Q: The target is an Actinomycetes protein listed as an amino acid transporter, possibly just one domain of it, and the starting design is an 87-residue minibinder.

Target: MLPIGEMLRVLNALEAAGCEVWVAGGWGIDVLIGRVTREHHDLDLLHRAEQEPLVIGELESSGYAERPGAVPGRPARFVMTDGRGHELDLHPLHIAGDGSAVQHLDDRGAAFHYPAAAFVTGTIEGVRVRCLSVDQQVAFHQGYDPRDRDLRDMASLRAAFGVTTHF

Starting design: SFSETEEDRGLSDEQLAEKALKEWKKAKEDVKTDPAAREAVGEAEIRKFIIVQFIKELAEAGDYAAAQELVREHPELAHVLSFQTPQ

How does the binder sit?

A: Every structure and outcome here is computed by prediction, not measured. The binder's opening loop lies along target Thr164 to Phe167. In helix 1, binder Asp13, Glu14 and Lys28 form salt bridges with target Arg35, Arg152 and Asp145 respectively, and binder Trp24 rests on a nonpolar patch. Helix 3 covers target Gly143 to Asp145, helix 4 faces target Asp106 and Arg108, and helix 5 meets target His91, Phe112 and Phe140. This design is the first running best, and every change is to the binder.

Q: Does the Asp13Tyr variant bind more tightly than the running best?

A: No, it is predicted to bind less tightly. Asp13 in helix 1 pairs with target Arg35 and touches target Thr37. Tyrosine removes the negative charge, a plausible cause, but the variant cannot be placed reliably, so its contacts are unknown.

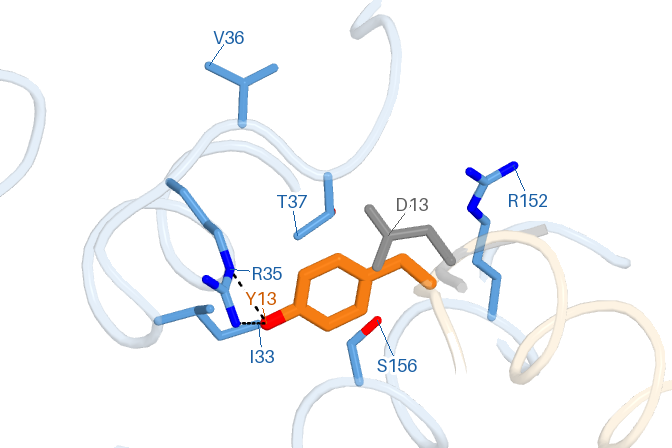
Asp13Tyr near target Arg35 and Thr37, with the old side chain gray, the new one orange and target residues blue. In every panel, a dashed line is a polar contact in that particular model; the text counts only contacts that most of the models share.

Q: Is Tyr64Glu a favourable change for binding?

A: It is predicted to be neutral. Tyr64 in helix 4 leans on target Val71, and glutamate does too, so that contact apparently needs no aromatic ring. The starting design remains the running best.

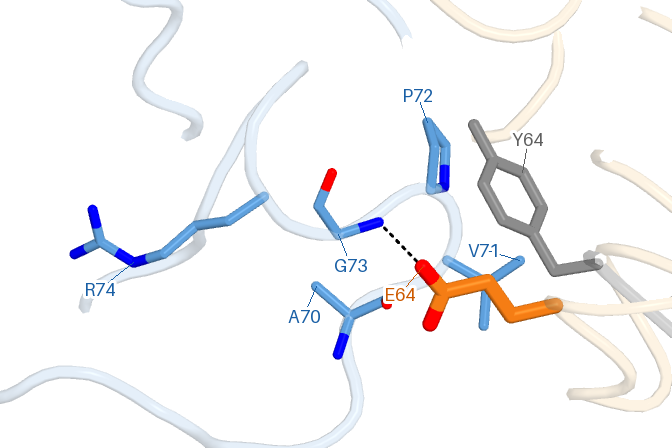
Tyr64Glu beside target Val71, Pro72 and Arg74.

Q: Assume Glu4Phe is introduced. Is binding predicted to drop?

A: No, it is predicted to rise greatly. Glu4 in the opening loop lies against target Arg158 without forming a salt bridge. Phenylalanine keeps that contact and reaches target Ala159, and its ring probably suits the arginine's hydrocarbon stem and the alanine's methyl group. Other contacts shift too: binder Gln53 meets target Tyr144, while binder Tyr64 leaves target Val71. Glu4Phe is carried forward.

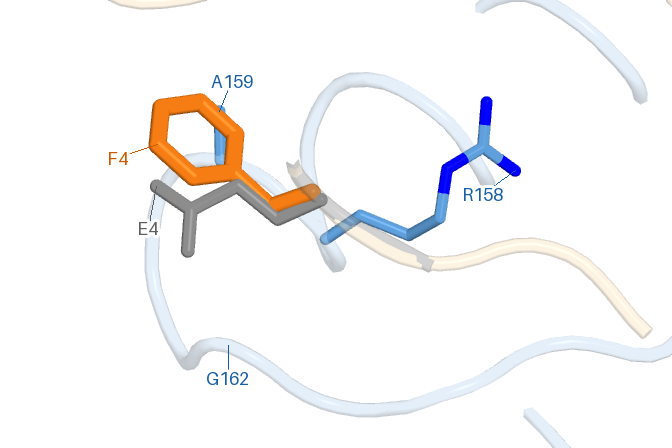
Glu4Phe with target Arg158, Ala159 and Gly162.

Q: With Phe4 in place, is the Asp13Tyr variant a stronger binder than the running best?

A: No, it is predicted to be far weaker. Here the tyrosine hydrogen-bonds to target Arg35 and lies against target Arg35, Thr37 and Ser156, but the salt bridge is gone. Binder Ser82 also loses its contacts with target Gln103 and Phe112. Touching more surface seems a poor substitute for the aspartate's charge pairing.

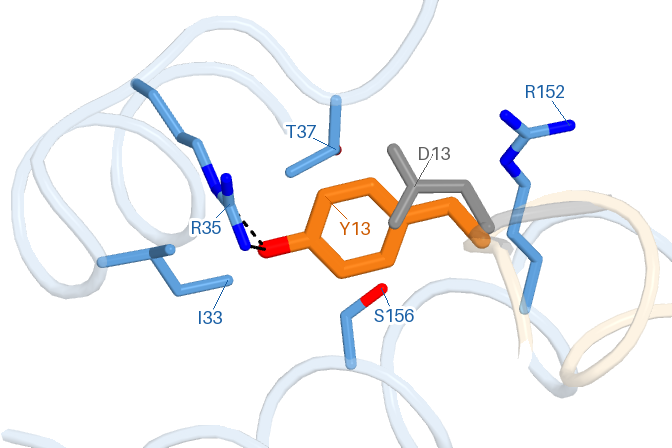
Asp13Tyr among target Arg35, Thr37 and Ser156.

Q: Which word fits the Arg72Lys variant's binding, stronger or weaker?

A: Weaker, by prediction. In the running best, Arg72 in helix 4 forms a salt bridge with target Asp106 and lies against target Arg108 despite their like charges. Lysine loses the bridge and only grazes that arginine, and some helix 3 contacts go too. Arginine's longer reach and flat, broad tip may supply what positive charge alone cannot.

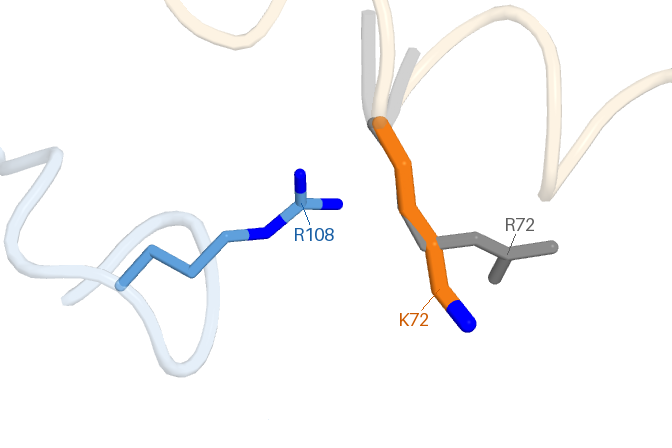
Arg72Lys near target Arg108, with the old binder laid onto the new pose.

Q: Does Ala78Leu make the binder hold the target more tightly?

A: No, the modelled binding is less tight. Ala78 in helix 5 only brushes target Leu105, Ala111 and Phe112, whereas leucine settles against target Pro72, Ala76 and Leu105. That looks like a good nonpolar match, but binder Trp24 loses a hydrogen bond to target Asp145, and binder Phe49 and Val52 leave target Gly143. Bulk here may shift the binder at the expense of distant contacts.

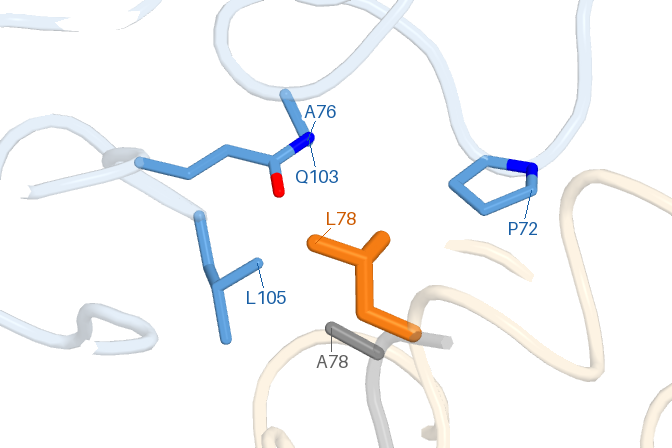
Ala78Leu with target Pro72, Ala76 and Leu105, the old binder overlaid on the new pose.

Q: Would Trp24Leu be favourable?

A: No, it is predicted to be highly unfavourable. Trp24 in helix 1 spans target Pro146, Leu151 and Phe167 and hydrogen-bonds to target Asp145. Leucine is also hydrophobic, but it is smaller and its side chain cannot donate that bond. Either difference could matter, since the variant has no trustworthy bound arrangement to inspect.

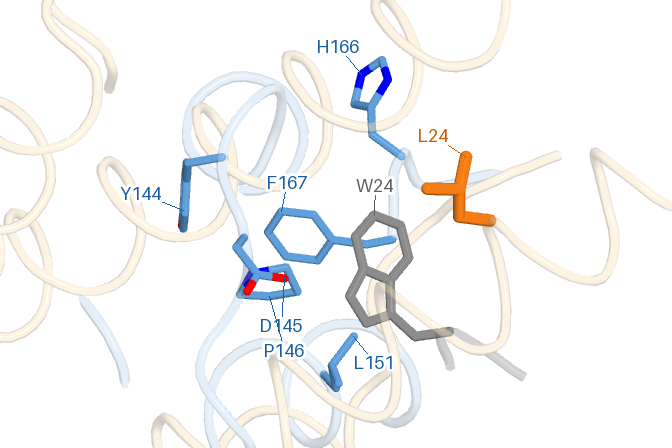
Trp24Leu laid onto the earlier design's pose, near target Asp145, Pro146, Leu151 and Phe167.

Q: Suppose the change is Glu69Trp. Is binding expected to fall?

A: Yes, it is expected to fall. Glu69 in helix 4 forms a salt bridge with target Arg108, while tryptophan finds no lasting partner. Among other shifts, helix 3 loses packing against target Gly143 and Tyr144. The simplest reading is that a useful charge pair is given up with no local replacement.

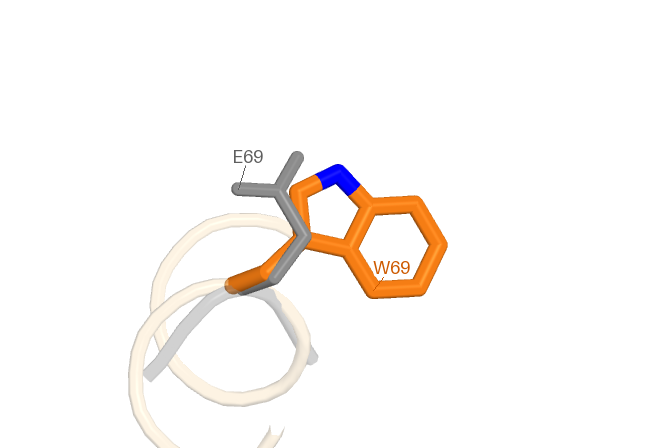
Glu69Trp with the old binder laid onto the new pose and no target residue close enough to draw.

Q: Is the Asp13Glu variant a stronger binder than the running best?

A: No, it is computed to be weaker. Glutamate keeps the salt bridge from helix 1 to target Arg35 and adds contact with target Thr37, so the contacts do not explain the loss. Taken with the tyrosine variants, it suggests that this position needs aspartate's short length as well as its charge.

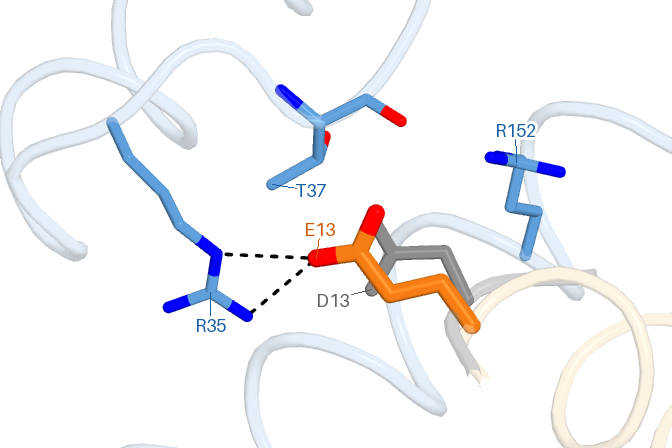
Asp13Glu beside target Arg35, Thr37 and Arg152.

Q: Stronger or weaker for Glu14Asn?

A: Much weaker, the prediction says. Glu14 in helix 1 pairs with target Arg152. Asparagine is shorter, uncharged and less comfortable in a helix. Losing the salt bridge is a likely cause, though the variant's position on the target is too uncertain to confirm it.

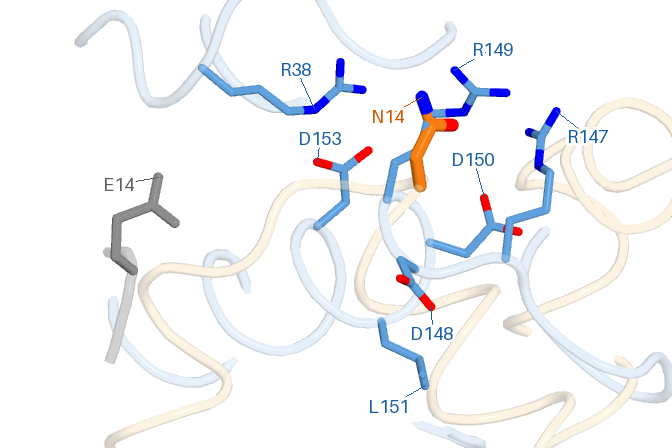
Glu14Asn laid onto the earlier design's pose, near target Asp148, Arg149 and Leu151.

Q: Does the Ser82Tyr variant bind more tightly than the running best?

A: Yes, it is predicted to bind more tightly. Ser82 in helix 5 touches target Phe112 and Phe140 and makes a backbone hydrogen bond to target Gln103. Tyrosine trades these for target Pro72, Ala76 and Leu105, the patch that leucine reaches from binder position 78. Position 82 may offer a better angle onto that nonpolar surface. Binder Lys48 and Arg72 also gain hydrogen bonds, to target Gln142 and the backbone of target Arg108 respectively, while binder Gln53 lets go of target Tyr144 and Asp145. Ser82Tyr is carried forward.

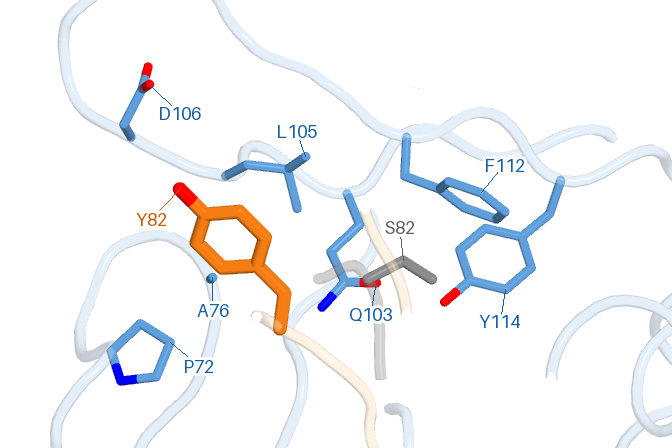
Ser82Tyr among target Pro72, Ala76, Gln103, Leu105 and Phe112.

Q: On Glu4Phe + Ser82Tyr, is Pro86Arg favourable?

A: It is predicted to be neither favourable nor harmful, and is not kept. Pro86 in the binder's tail only skims target Asp42 and Arg147. Arginine forms a salt bridge with target Glu87 but comes close to target Arg67 and Arg77, so attraction and repulsion may cancel.

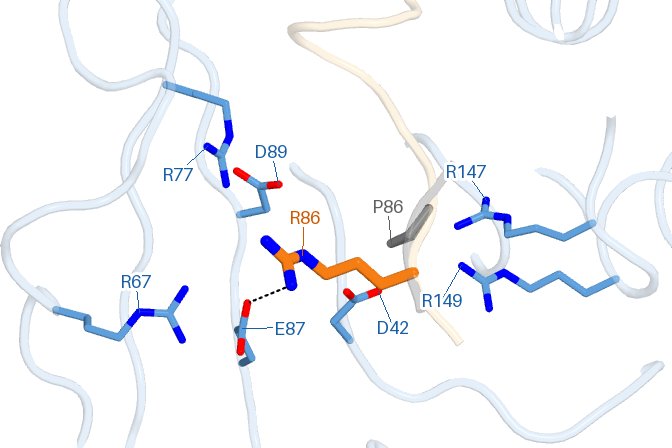
Pro86Arg near target Arg67, Arg77 and Glu87.

Q: Assume Phe49Gln is introduced. Does predicted binding drop?

A: No, it is predicted to stay level. Phe49 in helix 3 rests on target Tyr144, and glutamine rests on the neighbouring target Gly143 instead. The aromatic contact appears dispensable, but with nothing gained, Phe49 stays.

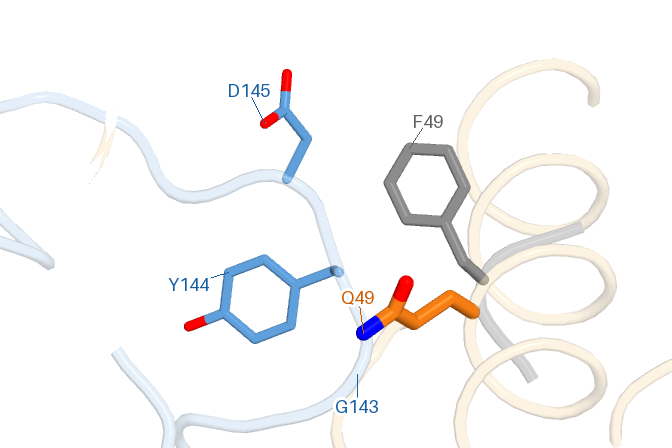
Phe49Gln beside target Gly143, Tyr144 and Asp145.

Q: Is the Gln53His variant a stronger binder?

A: No, the two are modelled as equivalent. In the running best, Gln53 in helix 3 has no persistent target contact, and histidine makes none either, which probably explains the indifference. Binder Tyr82 gains a backbone hydrogen bond to target His91 without evident benefit. Gln53 stays.

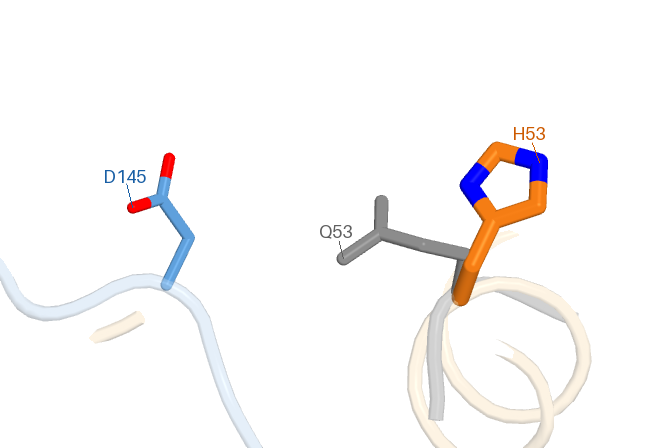
Gln53His near target Asp145.

Q: Pick the word for the Phe2Glu variant's binding: stronger or weaker?

A: Weaker, as computed. Phe2 in the opening loop nestles against target Arg158, His166 and Phe167, and its backbone bonds to that of target Thr165. Glutamate keeps all of this except the histidine contact, but forms no salt bridge with the arginine. As at binder position 4, a ring seems to suit this surface better than an acid.

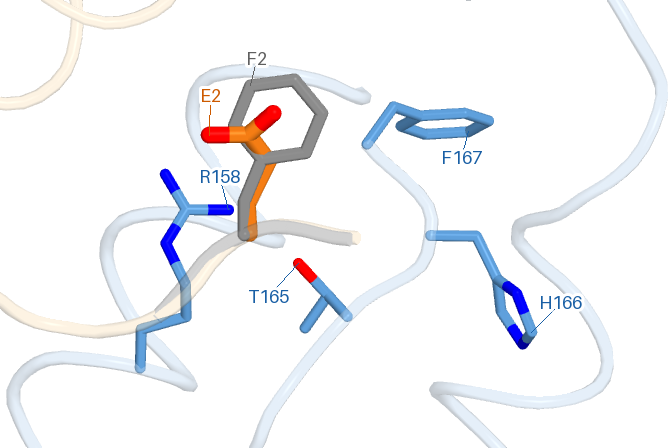
Phe2Glu with target Arg158, Thr165, His166 and Phe167.

Q: With Tyr82 present, does the Arg72Lys variant bind more tightly than the running best?

A: No, again it is predicted to bind less tightly. Binder Arg72 now has both its salt bridge to target Asp106 and a hydrogen bond to the backbone of target Arg108. Lysine makes neither and lies against target Ala110, while binder Leu81 leaves target Pro72. The same outcome in two backgrounds supports a need for arginine's shape.

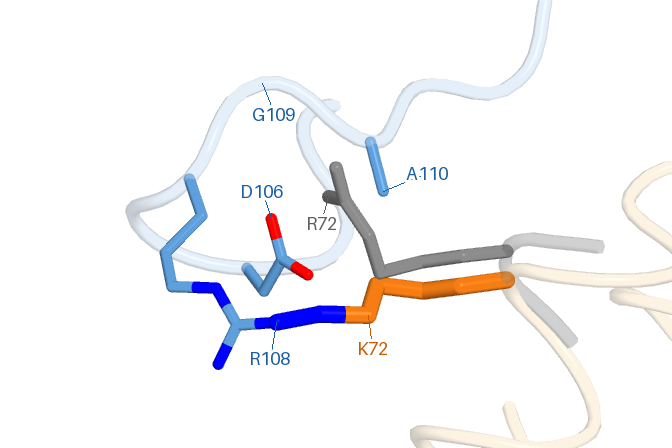
Arg72Lys beside target Asp106, Arg108 and Ala110.

Q: Is Pro86Gly a favourable change?

A: The prediction is neutral, so proline stays. Where proline makes only glancing contact, the glycine backbone hydrogen-bonds to target Arg149, and the backbone of binder Gln87 bonds to target Arg38. The cost of ordering a more flexible tail may offset those bonds, or this position may simply contribute little.

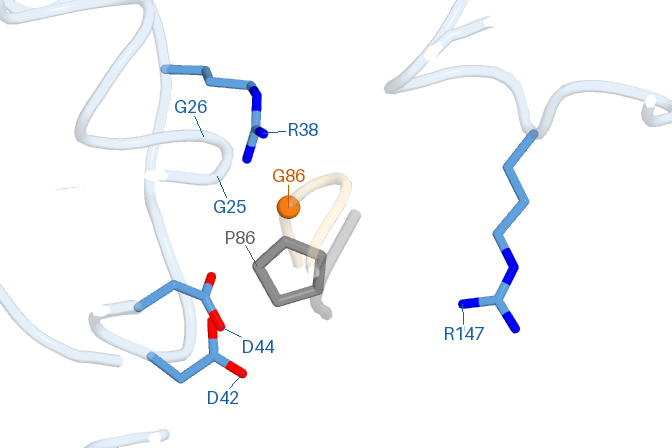
Pro86Gly near target Arg38, Asp42 and Arg147.

Q: Suppose Val52Gly is introduced. Is binding predicted to drop?

A: No, it is predicted to rise. Val52 in helix 3 presses on target Gly143 and Tyr144, whereas glycine scarcely reaches the former. Its neighbours gain hydrogen bonds, however: binder Glu45 to target His166, and binder Gln53 and Lys56 to the backbone of target Asp145. Although glycine usually destabilises helices, removing the branched side chain may let this one seat better against the target loop. Val52Gly is carried forward.

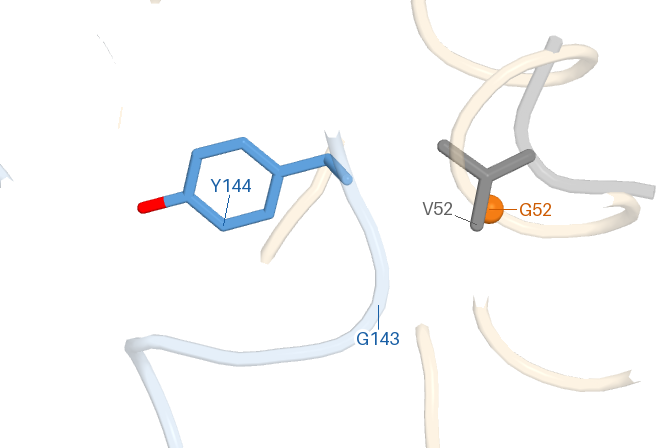
Val52Gly beside target Gly143 and Tyr144.

Q: Which design ranks best overall?

A: Glu4Phe + Val52Gly + Ser82Tyr, which has a confidently modelled interface and is predicted to bind far better than the start.

Its sequence: SFSFTEEDRGLSDEQLAEKALKEWKKAKEDVKTDPAAREAVGEAEIRKFIIGQFIKELAEAGDYAAAQELVREHPELAHVLYFQTPQ

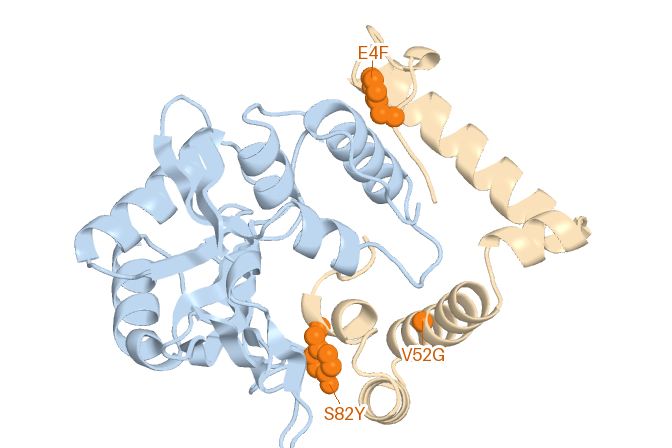
The whole final complex, with the target pale blue, the binder pale orange and the side chains that differ from the start as orange spheres.

Q: What does this target want from a binder?

A: The predictions favour aromatic side chains at particular binder positions: Phe2 and Phe4 around target Arg158, Trp24 across target Pro146, Leu151 and Phe167, and Tyr82 on target Pro72, Ala76 and Leu105. They also favour well-fitted charge pairs, with binder Asp13, Glu14, Glu69 and Arg72 facing target Arg35, Arg152, Arg108 and Asp106 respectively. At binder position 52 they prefer glycine to valine, apparently to leave room for neighbouring hydrogen bonds. Binder positions 49, 53, 64 and 86 tolerate the replacements tried.

They disfavour removing those charges, shrinking Trp24 to leucine, placing glutamate at position 2 or 4, and enlarging Ala78 to leucine. Even Asp13Glu and Arg72Lys, which keep the charge, lower predicted binding, so a side chain's length and shape deserve as much care as its chemical class.